User: How does a binder grip a surface that mixes acidic side chains, exposed loop backbone and hydrophobic patches? That is the problem this site on a DUF3775 domain-containing protein poses for an 87-residue minibinder.

Target: MLEINSETVCRLIALAHEFHGQEAVVIPEVPDSPSGDWAVQMLADHTGDTTFQEFKSIIDDLDPDQQQQIVALLWLGRGDYSLEEWDDALQEAADAWNEATAEYLIAHPLLADFLDEGLHIHDLECD

Starting binder: MEYVEKWLEYLSRLNFKEVQEQIYYFLEYLGENYSKDEIVDIIKYLYEKYKEDRFQIILAMMLIELEETEFKDNPKYKELGKKRGIL

Predicted structure:
């Protein structure tokens, strides 16, 4: 049974859509050698940082067991586990838990889709 | 190792959509120059050296990309993935 507020998950889904929906900005070519000119004219693109910081703030404010619920939900939506295996997914998320949960989650380009699918498998949805 | 670190530092200056596109070229470079075990050791080293959020996210993206490759069966890769909460 899902033991995290679905509204919290829905907020995370919205932030993941925002984070992964950023427009690509093509900057300098990658050099062929270590002595090449790496990104001389580039300014750091920080537009995603604010979105990620809000995402991370939400995750880090959750107790570790709730963070583990979200990771298990990702795996369920990704198809690694079935709903019948929900307790197994939670146990693996607990065994693997560390302080970098937000970073792990956001590194999945389809995070929003996977979390949404995980919610649907639990008979929940974001409106 | 200088070139590997310059690659990572370059990626850290891109937005994450661009990182997603460029990470394949970085992994291709690694595959052409290092064995699978060496690549895992490099990623582990980078995780320990580069603690800022952007680097940690990029390194996580690299490990996730490797999951769909022959790395998924590599014992060192699986050990690193478990330590970083990726597996």
């Amino acid at each position: 049974m899902l033991e995290i507020n679905s509204e919290t998950v829905c907020r995370l889904i919205a932030l993941a859509h925002e984070f992964h929906g950023q427009e690509a900005v093509v900057i300098p070519e990658v050099p062929d050698s270590p002595s090449g000119d790496w990104a001389v004219q580039m300014l750091a693109d920080h537009t995603g940082d604010t979105t990620f910081q809000e995402f991370k703030s939400i995750i880090d404010d959750l107790d570790p067991d709730q963070q583990q619920q979200i990771v298990a939900l990702l795996w369920l939506g990704r198809g690694d586990y079935s709903l019948e295996e929900w307790d197994d997914a939670l146990q693996e998320a607990a065994d693997a838990w560390n302080e970098a949960t937000a970073e792990y989650l956001i590194a999945h380009p389809l995070l929003a889709d996977f979390l949404d699918e995980g919610l649907h498998i639990h008979d929940l949805e974001c409106d | 190792m200088e070139y590997v670190e310059k690659w990572l530092e370059y990626l850290s200056r891109l937005n994450f959509k661009e990182v997603q596109e460029q990470i394949y070229y970085f992994l291709e470079y690694l595959g052409e120059n290092y064995s699978k075990d060496e690549i895992v050791d490099i990623i582990k080293y980078l995780y320990e050296k580069y603690k800022e959020d952007r680097f940690q996210i990029i390194l996580a993206m690299m490990l996730i990309e490797l999951e769909e490759t022959e790395f998924k069966d590599n014992p060192k890769y699986k050990e690193l993935g478990k330590k970083r909460g990726i597996l």

Reply: It has to cover nonpolar surface while giving partners to the polar groups it buries. Every structure and binding effect here is a computed prediction, not a measurement. Each trial makes substitutions in the binder and is compared with the working design, the best one so far.

User: The first trial is W7V+M61V. W7 in helix 1 rests against target V30 and W38, and M61 in helix 4 against target A107. Better, worse or tie?

Reply: Worse, by prediction. The variant has no reliable placement on the target. Valine may be too short to reach one or both patches, but the two effects cannot be separated.

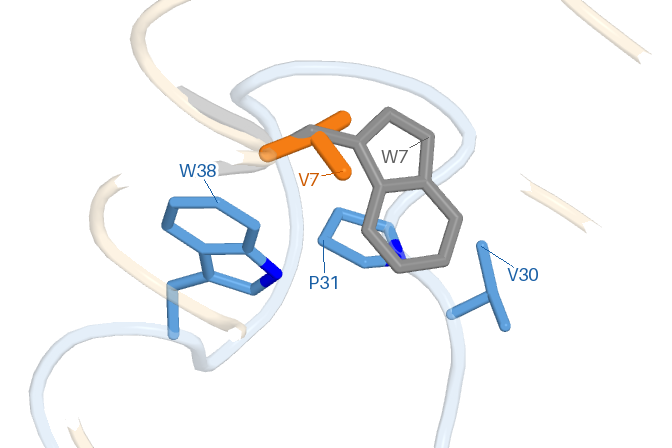
W7V near target V30, P31 and W38, with the old side chain gray, the new one orange and target residues blue. Here and below, any dashes link polar atoms that lie close in one sampled model; the text goes by what most predictions agree on, which may be fewer bonds.

User: Loop residue L14 touches target M42, while E18 in helix 2 meets target A24 and hydrogen-bonds to the target's V25 backbone. Any binding benefit from L14I+E18D?

Reply: None; it is a large predicted liability. The binding geometry becomes uncertain. Both changes look conservative, but aspartate may fall short of the backbone, and isoleucine's branching may strain the loop.

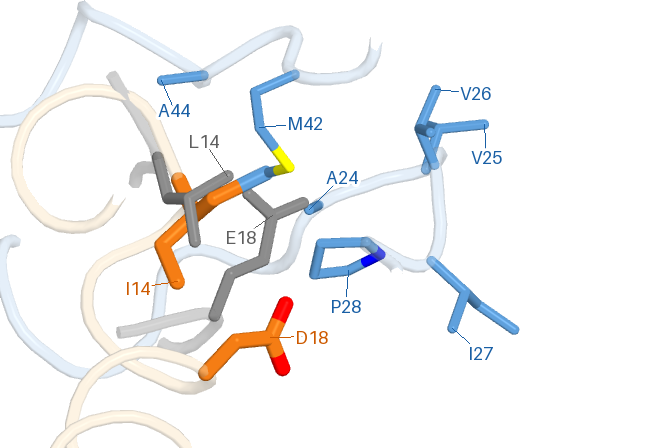
L14I+E18D with target A24 through P28, M42 and A44.

User: Q20 contacts target P109, and the backbone of R84 hydrogen-bonds to target N98. To decide what to keep, how should Q20N+R84M compare?

Reply: It is expected to bind worse, with no settled position. Asparagine may lose reach. R84 bonds through its backbone, so that contact does not explain a side-chain preference.

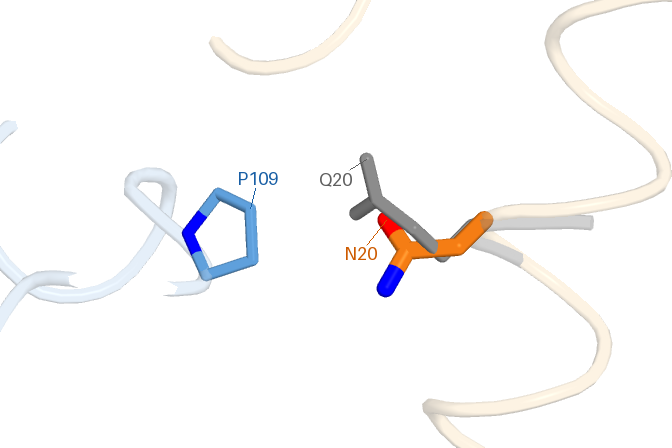
Q20N beside target P109, with the variant laid onto the earlier design's pose.

User: Y3 hydrogen-bonds to the target's P31 backbone and touches its D32, S33, P34 and W38. Y10 meets target V30 and W38. Does Y3I+Y10N bind more tightly or more loosely?

Reply: Neither; it is predicted to bind about as well. I3 touches only target P34, and N10 meets target W38 and A39. Despite the lost contacts, these rings seem dispensable at this stage. The starting binder remains the working design.

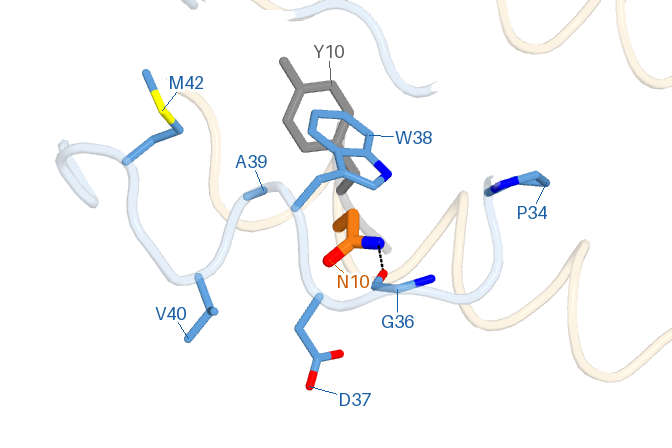
Y10N among target P34, W38, A39, V40 and M42.

User: E18L+Q20V replaces the glutamate bonded to the target's V25 backbone and the glutamine beside target P109. Does it outperform the working design?

Reply: No, it underperforms in the prediction, and no clear binding arrangement emerges. Leucine cannot make glutamate's side-chain hydrogen bond, and valine is a poorer helix former than glutamine; either could contribute.

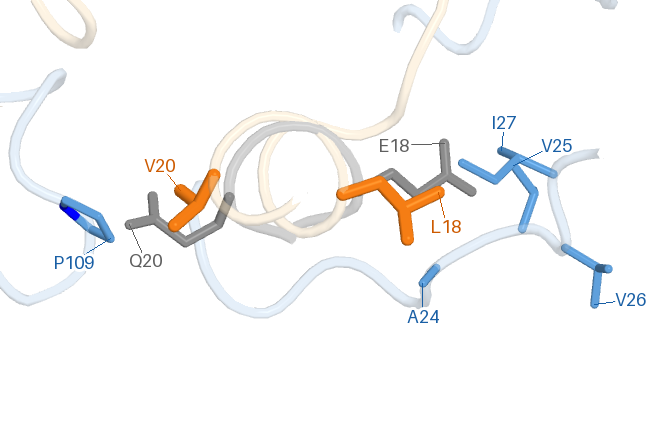
E18L+Q20V with target A24 through I27 and P109.

User: Y47 in helix 3 has no lasting target contact, while I64 in helix 4 lies against target A107 and H108. Is Y47F+I64P a stronger binder or a weaker one?

Reply: A weaker one, as modelled. Its contacts are uncertain, but proline lacks the backbone hydrogen a helix needs and may distort helix 4. An effect of Y47F cannot be excluded.

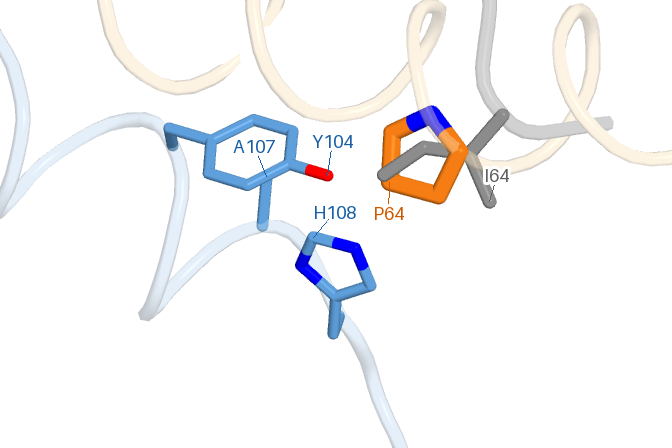
I64P near target Y104, A107 and H108.

User: In helix 4, A60 grazes target A107 and E67 has no steady partner. How would you tag A60N+E67R: better, worse or tie?

Reply: Better, by prediction, so it becomes the working design. N60 hydrogen-bonds to the target's E103 backbone, and R67 forms a salt bridge with target D80, although it also approaches the positive target R78. Two underused positions gain polar partners, which plausibly outweighs that repulsion.

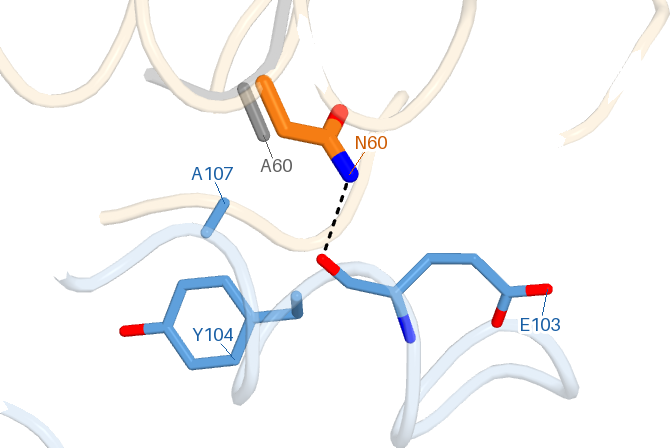
A60N with target E103, Y104 and A107.

User: R13 in helix 1 touches target M42 and hydrogen-bonds to the backbones of target W38 and D45. Loop residue K72 makes no consistent contact. Any benefit from R13F+K72R?

Reply: Yes, a large predicted benefit, and both substitutions carry forward. F13 rests on target V40, while R72 still has no partner. Binder Y10 gains a hydrogen bond to the target's P28 backbone, and binder N15 loses target D45. The gain may reflect a resettling around helix 1, but neither substitution can be credited alone.

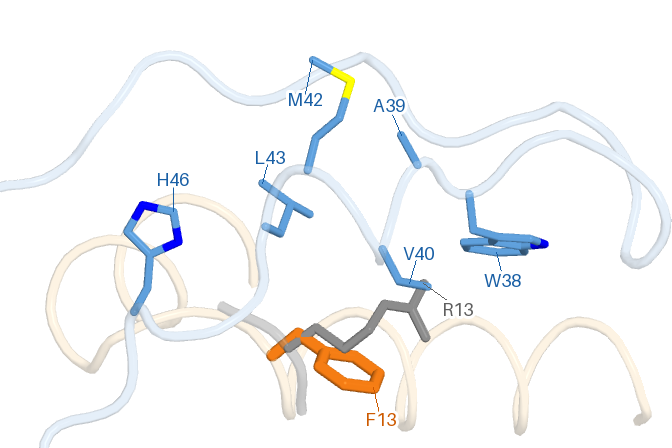
R13F among target W38, V40, M42, L43 and H46.

User: Loop residue N15 hydrogen-bonds to the target's E23 backbone and touches its Q22 and H46. R84 retains its backbone bond to target N98. Is N15S+R84Y one to keep?

Reply: No, it is expected to bind far worse, and it cannot be placed with confidence. Serine may be too short to reproduce asparagine's bond, though this pair does not isolate that effect.

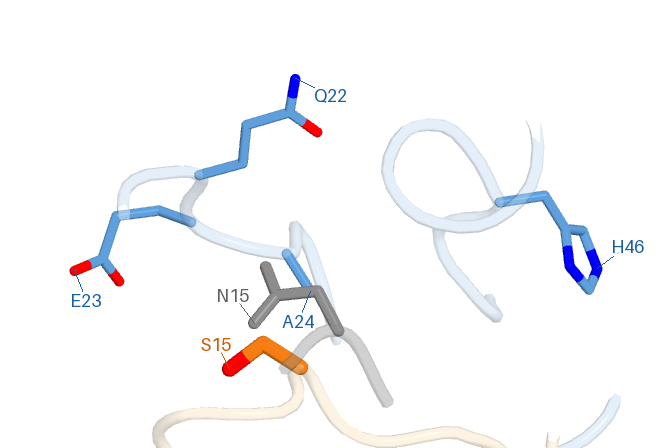
N15S near target Q22, E23, A24 and H46.

User: R84Y+I86Y changes that same helix 5 arginine along with I86, which touches target Y104 from the binder's terminal loop. Tighter or looser?

Reply: Tighter, as predicted here, making this the working design. Y86 settles among target V71, W75, A93, A96, W97 and Y104 and hydrogen-bonds to target T101. Y84 only brushes target N98, and binder N60 trades its backbone bond for contact with target Y104. Tyrosine seems suited to a largely nonpolar pocket with a polar partner, although the substitutions are not tested separately.

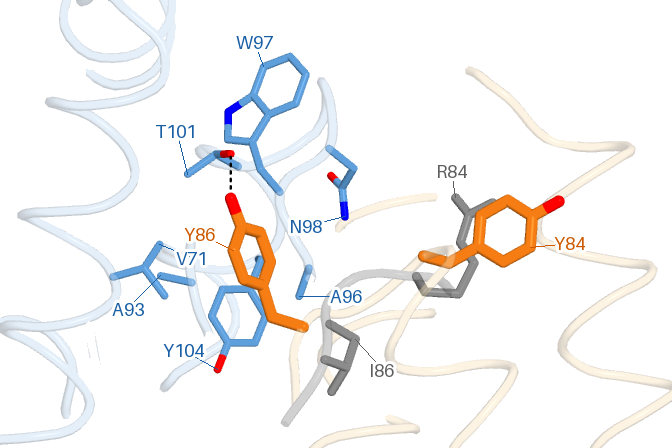
R84Y+I86Y with target V71, A93, A96, W97, N98, T101 and Y104.

User: E18 now touches target A24 and I27 and hydrogen-bonds to the target's H46 and V25 backbone. N60 lies against target E103 and Y104. Does E18K+N60A outperform the working design?

Reply: No, it is computed to underperform by a wide margin. K18 holds no lasting contact, and A60 keeps only target E103. Lysine cannot accept hydrogen bonds as glutamate does, which probably loosens the target loop; the smaller alanine may add to the loss.

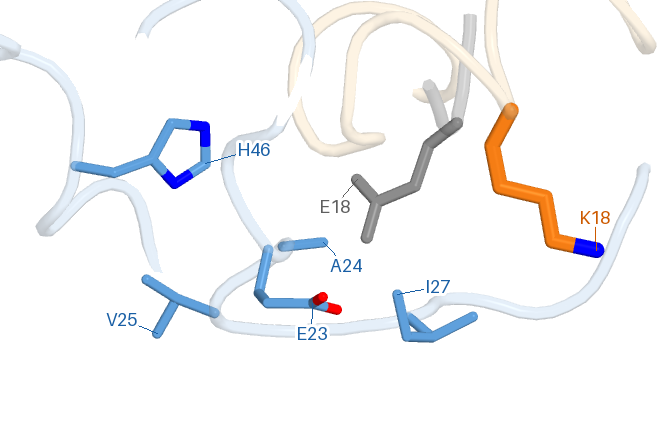
E18K near target E23, A24, V25, I27 and H46.

User: N15 bonds to the target's E23 backbone and touches its H46, while N60 meets target E103 and Y104. Which describes N15S+N60M, stronger or weaker?

Reply: Much weaker, in the prediction. S15 touches target E23 and A24 without the hydrogen bond, and M60 shifts to target Y104 and A107. Binder Y10 also loses its bond to target P28. Both variants containing N15S fare badly, suggesting that asparagine matters, though each carries a second change.

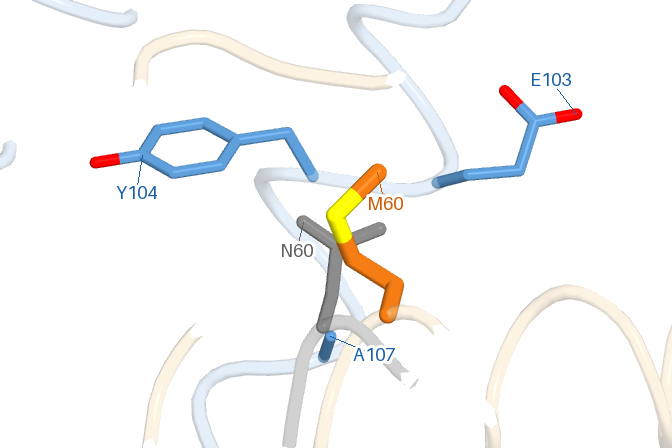
N60M beside target E103, Y104 and A107.

User: W7 sits against target V30 and W38, and F13 against target V40. Is W7Y+F13R better, worse or a tie?

Reply: A predicted tie, so the working design stays. Y7 and R13 keep those same partners. A smaller aromatic ring appears adequate at 7, and arginine's carbon chain may stand in for phenylalanine. That cautions against attributing the earlier large gain to the F13 ring; the contacts leave that gain partly unexplained.

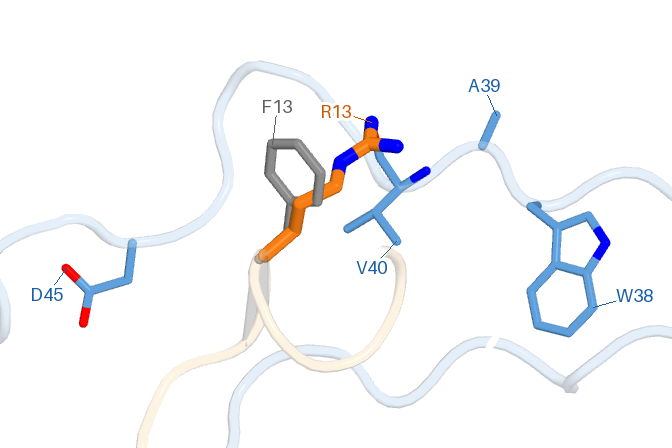
F13R with target W38, A39, V40 and D45.

User: Y10 bonds to the target's P28 backbone and touches its V30 and W38. Y86 fills the pocket around target W75 and T101. Any benefit from Y10L+Y86Q?

Reply: None; it is a major liability in the model. L10 retains only target W38. Q86 hydrogen-bonds to target N98 and T101 but loses target V71, W75, A93 and W97. Polar bonds apparently do not make up for the contacts lost across the two positions.

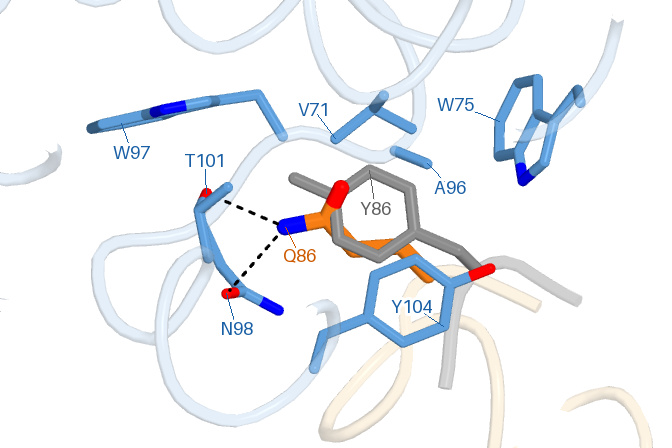
Y86Q among target V71, W75, A96, N98, T101 and Y104.

User: L14 now only skims target I27 and H46, and Y86 occupies its pocket, bonded to target T101. Should L14S+Y86W replace the working design?

Reply: No, it is expected to bind far worse. S14 has no stable contact, W86 touches only target Y104, and binder E18 loses its bond to target V25. Tryptophan may be too bulky for the pocket, while serine may unsettle the loop leading into helix 2.

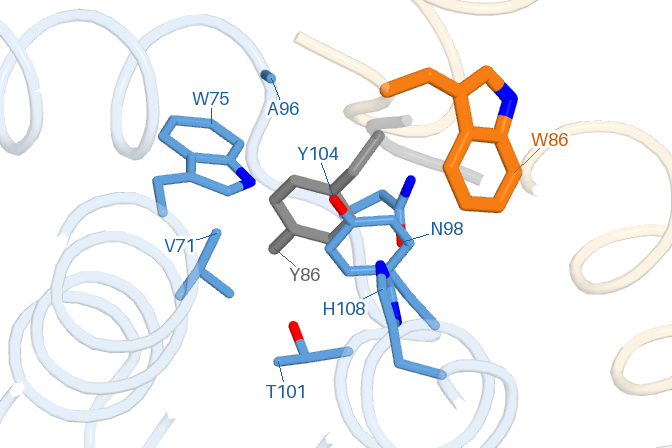
Y86W near target V71, W75, T101, Y104 and H108.

User: E18F+Y86V replaces the glutamate bonded to target V25 and H46 and the pocket tyrosine bonded to target T101. Does it bind more tightly or more loosely?

Reply: Far more loosely, by prediction, with no dependable bound structure. Neither new side chain can supply those hydrogen bonds, and valine is probably too small to fill the pocket.

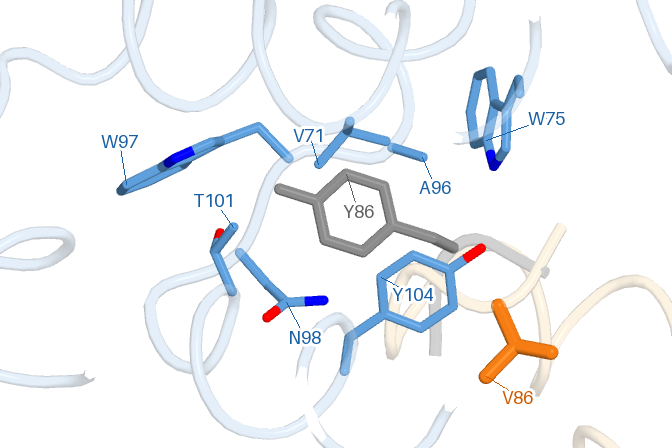
Y86V with target V71, W75, W97, T101 and Y104, the variant laid onto the earlier design's pose.

User: L14 lightly contacts target I27 and H46, while I57 in helix 4 nestles against target F52, E103 and I106. Does L14F+I57F outperform the working design?

Reply: No, its modelled binding is far poorer. The larger rings may crowd the interface, but the placement is too uncertain to identify a clash.

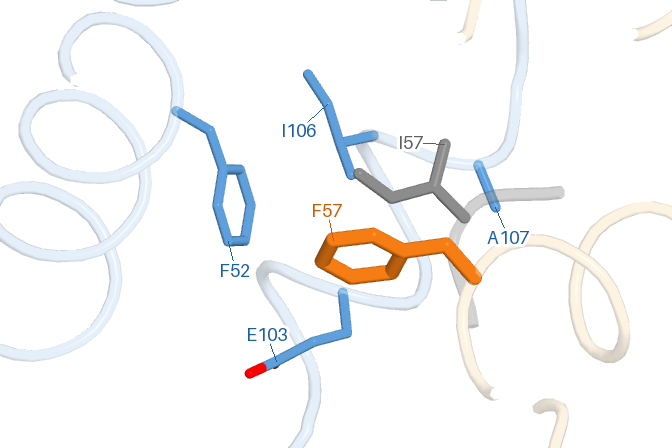
I57F beside target F52, E103, I106 and A107.

User: Which design comes out best overall?

Reply: The one carrying R13F+A60N+E67R+K72R+R84Y+I86Y. It is predicted to bind far better than the start, with a confidently modelled interface.

Final binder: MEYVEKWLEYLSFLNFKEVQEQIYYFLEYLGENYSKDEIVDIIKYLYEKYKEDRFQIILNMMLIELRETEFRDNPKYKELGKKYGYL

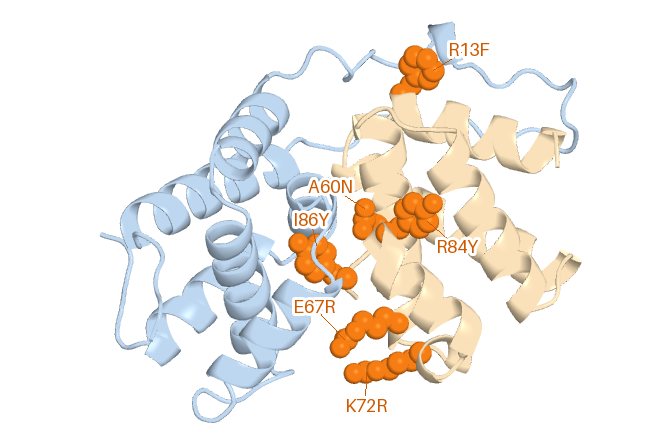
The whole final complex, with the target pale blue, the binder pale orange and side chains that differ from the start as orange spheres.

User: What does this target want from a binder?

Reply: Since the substitutions come in pairs, individual preferences are inferences. The predictions favor tyrosine at binder position 86, filling the pocket around target W75 while bonding to target T101. They also favor E18 and N15, polar side chains long enough to reach the target backbone at V25 and E23.

Along binder helix 4, the favored pattern is nonpolar I57, M61 and I64 against the patch around target F52 and A107, with polar N60 alongside and positive R67 facing target D80. In helix 1, aromatic residues cover target V30 and W38, with some latitude at binder positions 3, 7 and 13; Y10 may matter more once it bonds to target P28.

The predictions argue against shortening N15, replacing E18 with a shorter, nonpolar or positive residue, putting proline or extra bulk into the contact face of helix 4, and exchanging Y86 for a smaller or bulkier side chain.